# Editing a minibinder against a Paenibacillaceae putative acetyltransferase

The target is a putative acetyltransferase from Paenibacillaceae.

Target sequence: MILAYITAFEEKDYDKLVRIWYEAVRRTHYFLKEEDFEFFHQFVKGGALRTSELWVEMNAGDEVIGFMGLEGSKIATLFVDPDHFGKGVGRRFIRHAEILKGSHLQVDVNEQNEGALQFYLRCGFVPIGRSERDDSGKLYPLVHLEMNPSCG

Starting binder: MTEEQREKRRRFLEFLDRFERDYLEIIGRRAKNMSPEEYERKVREVVETIERMRSNPQVNMSSALAALQ

In silico complex, binder last:
Amino acid sequence: MILAYITAFEEKDYDKLVRIWYEAVRRTHYFLKEEDFEFFHQFVKGGALRTSELWVEMNAGDEVIGFMGLEGSKIATLFVDPDHFGKGVGRRFIRHAEILKGSHLQVDVNEQNEGALQFYLRCGFVPIGRSERDDSGKLYPLVHLEMNPSCG
Amino acid sequence: MTEEQREKRRRFLEFLDRFERDYLEIIGRRAKNMSPEEYERKVREVVETIERMRSNPQVNMSSALAALQ
């Protein structure tokens, strides 16, 4: 029996990660102005994803169907090929992050991306803050989420 | 700042320089398809966005991508 599995990123797959990003963002970030989408697309094509600890999920045919980028315990990126939505890929990545980094995880989500927000809430993340602008200074509010936040 | 943090920051700034150059080149190739005002606006937007990232030591590659989750 051949199952989907998570493994470390390999450079030969970078272009596939960019395509997954493109298709997923087109489906989930309908609120982005075209000019901003183009900006971020070029940012990603230029190598932005390489700066985090990258993990990919492979299907039975050894096709990359999703990826996650970690910066310590923060989930910097998490994208699933839209053709594989609803099949537990994202949840498996969260479990993988918990195994690697412990249960105190962080993620920022565009407030307008309701699907992703609901996904993280179902995984046990809770809102801990909000920013009106993203880190590029564009007016795309972020919700700051943590799993198992410290009471500190 | 640790040596690791300093190196990560250096690589990020190099990436921003390369990206700014490449993206402005793309915009420049499209200049014939837009008004001078539109061209100037697009160039200004890119330059200002990159400068905000460059000027803020808290911004790194992963934080710059946070808007995309």

All structures and binding effects described here are computed predictions, not laboratory measurements.

## The aromatic patch and the binder's tail

The first variant is F19D/Y23H. In the starting design, our reference, both residues lie in the binder's first helix and rest against target F39 and Q42, with F19 also reaching F43. The predicted effect is strongly negative. No reliable bound arrangement emerges, probably because a charged aspartate and a smaller, polar histidine cover the target's phenylalanines poorly.

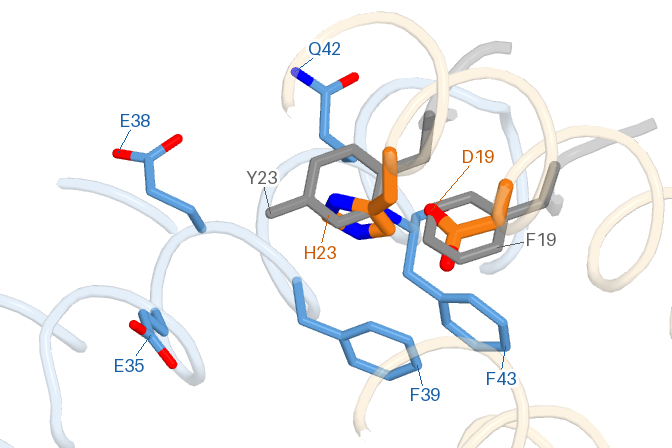
F19D/Y23H beside target F39, Q42 and F43, with old side chains in gray, new ones in orange and target residues in blue. Each close-up shows one of several predicted models, with close polar atoms joined by dashes; the text goes by what most predictions agree on, which may be fewer bonds.

Next comes I50L/Q69F. I50, in helix 2, touches target F39, while the terminal Q69 hydrogen-bonds to target H29, I75, A76, L78, N110 and Y120. The predicted effect is neutral, so the reference stays. L50 keeps the F39 contact, but F69 only grazes target L78. The contacts do not explain why losing those hydrogen bonds costs so little.

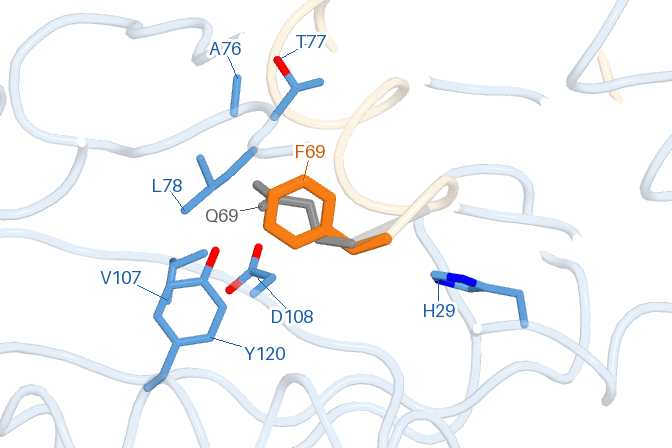
Q69F among target H29, A76, T77, L78 and Y120.

## The polar rim and the third helix

R18Q/T49S replaces a helix 1 arginine that bonds to the backbone of target G46 and a helix 2 threonine that lies against target F39. These edits are expected to make little difference and are not kept. Q18 finds no lasting partner, S49 bonds to the backbone of target S136, and binder E45 moves away from target D36 and K138. Gains and losses may cancel.

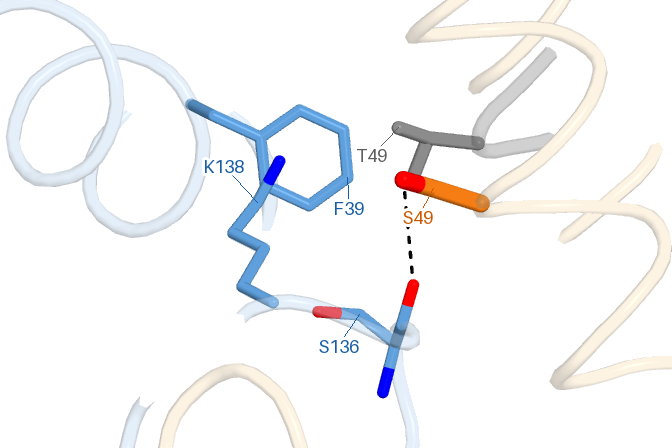
T49S with target F39, S136 and K138.

In E45H/S63D, the helix 2 glutamate being replaced forms a salt bridge with target K138 but sits near the negative D36. S63, in helix 3, touches target D135. This variant is expected to help and becomes the reference. H45 lies against target E35 and F39 and hydrogen-bonds to D36 and K138, plausibly turning a repulsion into an attraction. D63 gains a salt bridge with target K74, though it is close to the acidic D108 and D135. Either edit could supply the benefit.

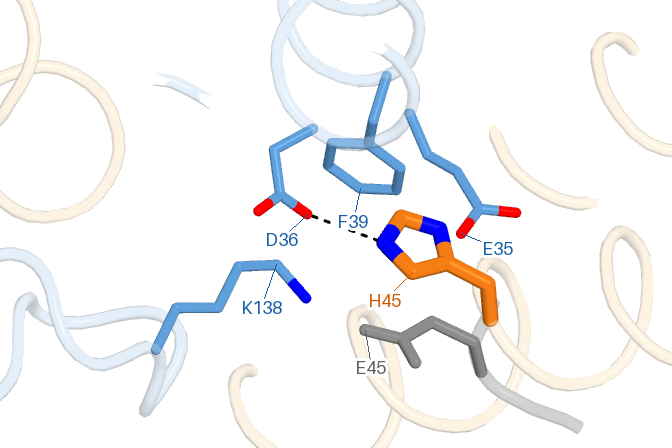
E45H amid target E35, D36, F39 and K138.

L16Q/A67P alters a helix 1 contact with target F43 and a helix 3 alanine that touches target D134 and bonds through its backbone to H29 and N110. The predicted effect is negative. The binder shifts position, with Q16 still on F43 but P67 merely brushing target V80. Proline lacks a backbone amide hydrogen and may distort the end of the helix.

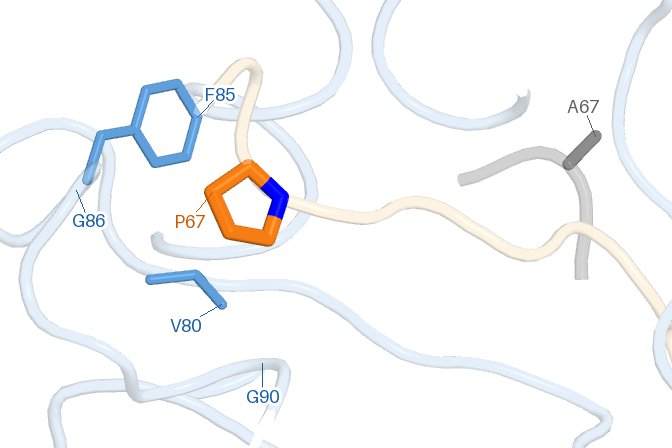
A67P near target V80, F85 and G86, with the old binder superposed on the new pose.

## Where the first helix meets the target

F15D/Y23Q exchanges two helix 1 rings: F15 lies across target F43, G46, G47 and A48, and Y23 meets F39 and Q42. The edits are expected to hurt badly. The model cannot place the binder with confidence. Glycines and alanine leave a flat surface that likely suits a ring much better than a carboxylate, which prefers water.

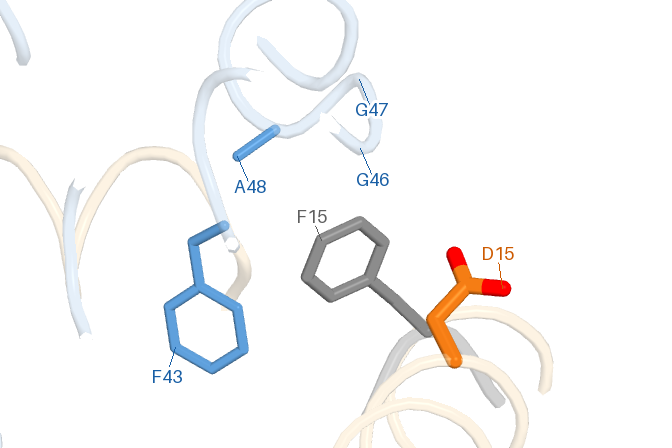
F15D over target F43, G46, G47 and A48.

Y23R/I50K puts positive charges at two binder positions that flank target F39, one from helix 1 and one from helix 2. Here the predicted effect is severely negative, again without a dependable complex. Charged groups probably make poor neighbors for F39, even with the acidic target E38 nearby.

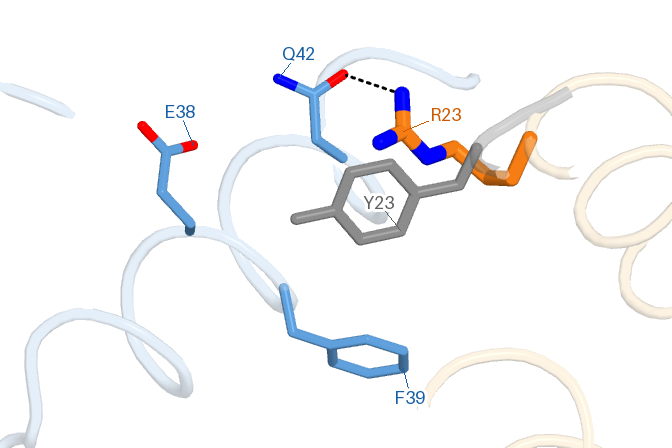
Y23R next to target E38, F39 and Q42.

With R18S/F19Q, the edited residues are the arginine bonded to target G46 and the ring touching target F39, Q42 and F43. A large negative effect is predicted. S18 makes no stable contact, while Q19 bonds to the Q42 backbone and touches F43 and G46 but leaves F39. Since an earlier variant tolerated losing R18, the missing ring is the likelier cause.

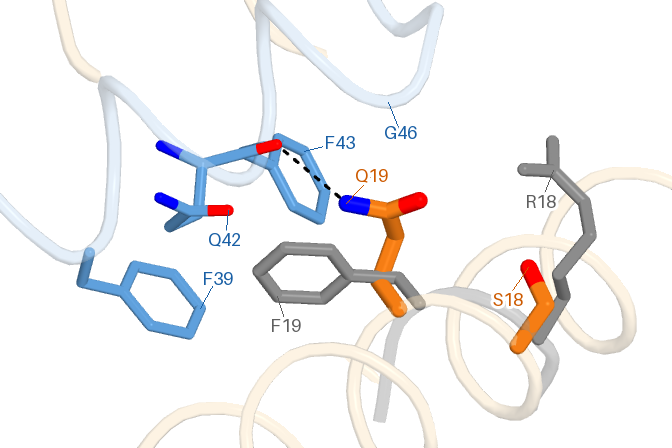
R18S/F19Q alongside target F39, Q42, F43 and G46.

## The third helix and its flanking loops

I26L/Q69N pairs an edit in helix 1, where I26 only skims target Q42, with a shorter amide at the tail. In the reference, Q69 bonds to target H29, N113, Y120 and the backbones of I75, A76 and L78. The predicted effect is positive, and this variant, which retains H45 and D63, is the new reference. L26 remains peripheral. N69 keeps the bonds to H29, N113 and A76, drops the others and adds one to the target D108 backbone, while binder A67 now meets target F40. The shorter tail residue may seat helix 3 better, although its effect is not separated from that of I26L.

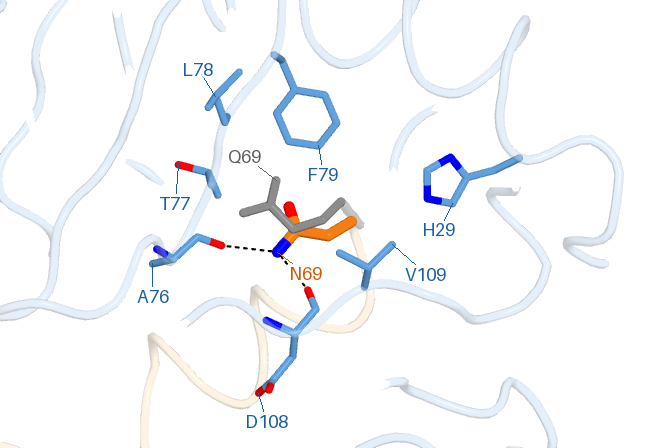
Q69N surrounded by target H29, A76, L78 and D108.

Both edits of M61V/A67S fall in helix 3, where M61 spans target F43, A48 and T51, and A67 touches F40 and D134. The pair is expected to hurt. The binder moves, leaving V61 in faint contact with A48 and S67 with target H29. Valine probably lacks methionine's reach, and its branched shape is less suited to a helix.

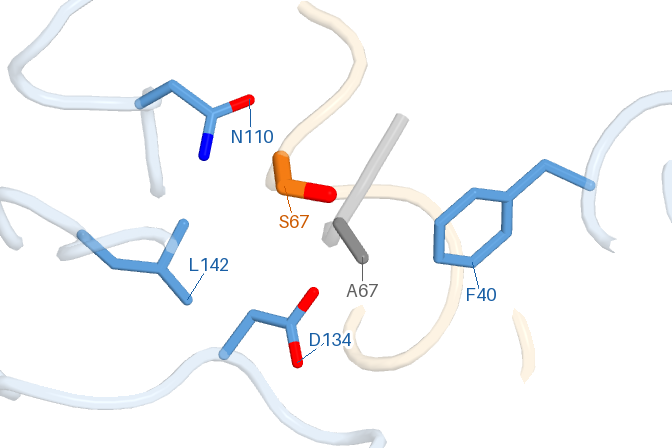
A67S near target F40, N110, D134 and L142.

V59N/M61V combines that same edit of the methionine on target F43, A48 and T51 with one in the preceding loop, where V59 rests on target D135. Its predicted effect is negative too. N59 hardly reaches D135, and V61 retains only F43. Two setbacks sharing M61V suggest that length matters here, though neither isolates it.

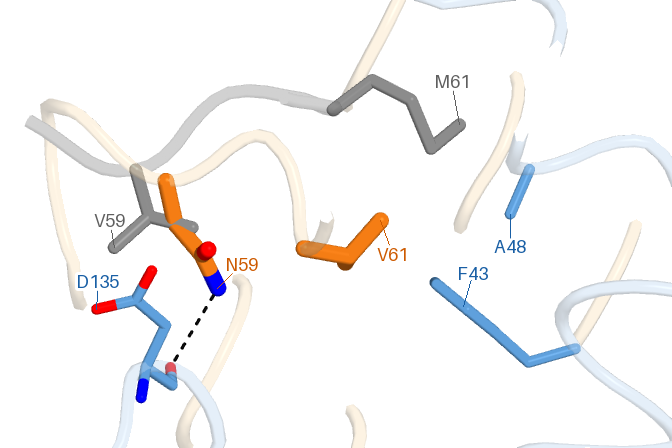
V59N/M61V with target F43, A48 and D135, the old binder overlaid on the new pose.

F15A/M61Y shrinks the binder ring lying over target F43 and G46 to A48, and enlarges the methionine that shares F43 and A48 with it. This is expected to hurt considerably. Y61 preserves the methionine's contacts, but A15 has no consistent partner. A ring at 61 apparently cannot make up for the one removed at 15.

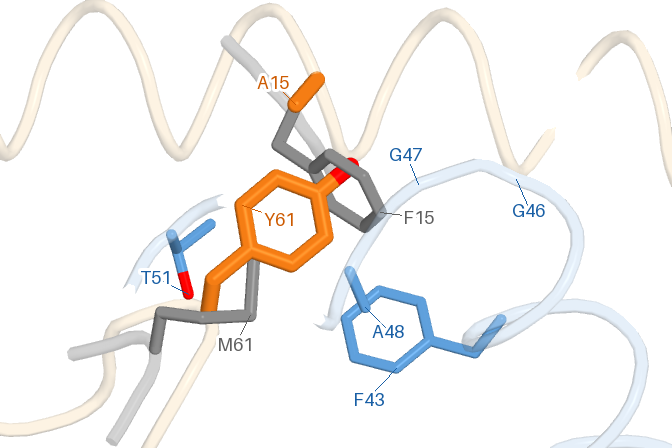
F15A/M61Y facing target F43, G46, G47, A48 and T51.

V59L/A64L adds bulk to the loop residue on target D135 and to a helix 3 alanine on target F43. The predicted effect is markedly negative. L59 stays on D135, and L64 reaches D135 and S136 as well as F43, but binder A67 loses target F40 and binder T49 no longer rests on K138. The larger side chains may crowd the target's loop, so extra contact need not mean a better fit.

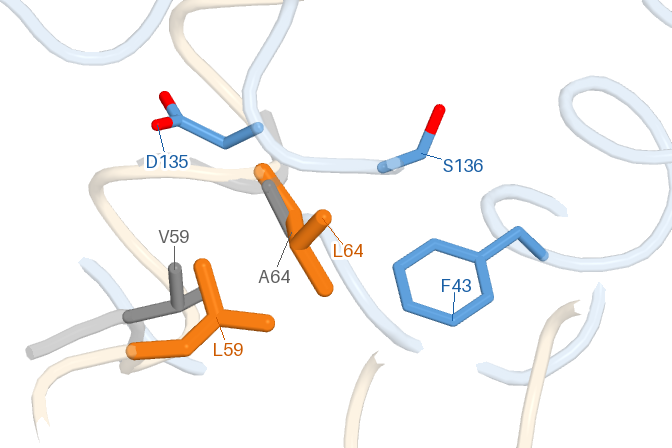
V59L/A64L beside target F43, D135 and S136.

## Around target F40 and F43

K8H/F19S edits helix 1 at its salt bridge to target E71 and at the ring on target F39, Q42 and F43. The variant is expected to hurt greatly. It yields no trustworthy pose. Losing the salt bridge may contribute, but aspartate, glutamine and serine at 19 all accompany large setbacks, which points to a need for nonpolar bulk.

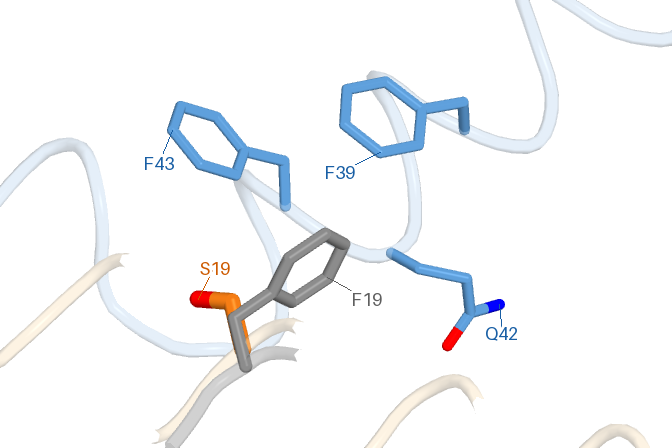
F19S by target F39, Q42 and F43.

L16F/L68F turns two leucines into rings. L16 touches target F43, and L68, at the end of helix 3, sits against target W21 and F40 with a backbone bond to H29. The model predicts a strongly negative effect. Both rings keep those contacts and F68 adds target L32, yet binder T49, D63 and A67 each lose a packing partner. Crowding is possible, but the contacts do not account for so large a decline.

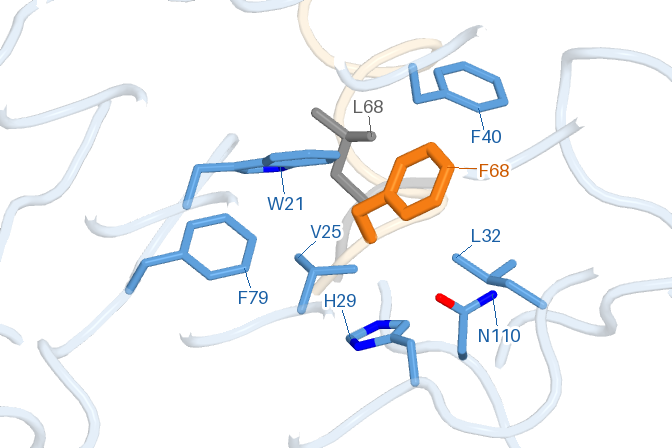
L68F among target W21, H29, L32 and F40.

L65Y/A67F introduces rings in helix 3, where L65 touches target A48 and T77, and A67 touches F40 and D134. These edits are expected to hurt substantially. Y65 trades T77 for F43, F67 trades D134 for W21, and binder M61 comes away from F43 and A48. The rings probably push the helix out of its close fit.

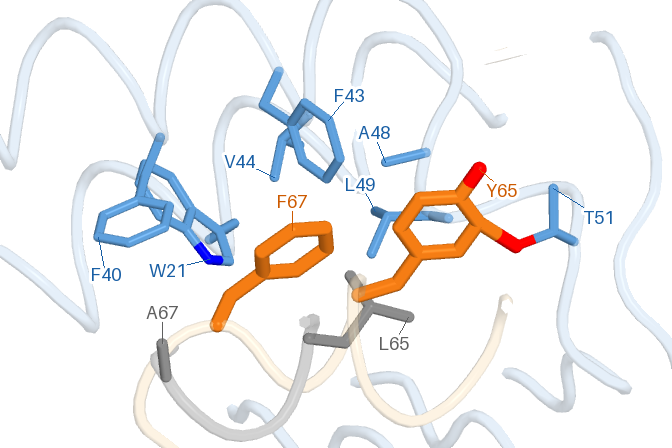
L65Y/A67F with target W21, F40, F43 and A48.

## What the target asks of a binder

The best design overall carries I26L/E45H/S63D/Q69N and is predicted to improve on the start, with a confidently modelled interface.

Final binder: MTEEQREKRRRFLEFLDRFERDYLELIGRRAKNMSPEEYERKVRHVVETIERMRSNPQVNMSDALAALN

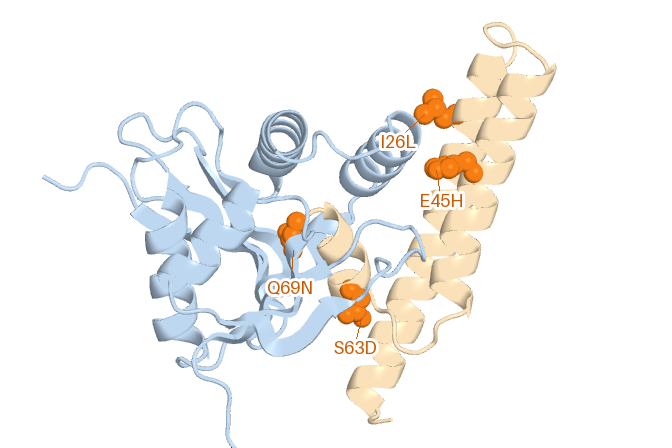
The final complex, with the target in pale blue, the binder in pale orange and the side chains that differ from the start as orange spheres.

Because the edits come in pairs, preferences at single positions are inferences. The predictions favor aromatic residues at binder positions 15, 19 and 23, covering target F39, F43 and the G46 to A48 stretch, supported by an aliphatic residue such as isoleucine or leucine at 50. In helix 3 they favor a long methionine at 61, small alanines at 64 and 67, and leucines at 65 and 68, the last facing target W21 and F40.

At the polar edges, the favored combination is histidine at binder position 45 near target D36 and K138, aspartate at 63 near target K74, and a short amide at 69 bonding to the target's backbone. Binder position 18 appears more forgiving. The predictions argue against charged or small residues over the aromatic patch, and against proline, added bulk or a shortened residue 61 in helix 3.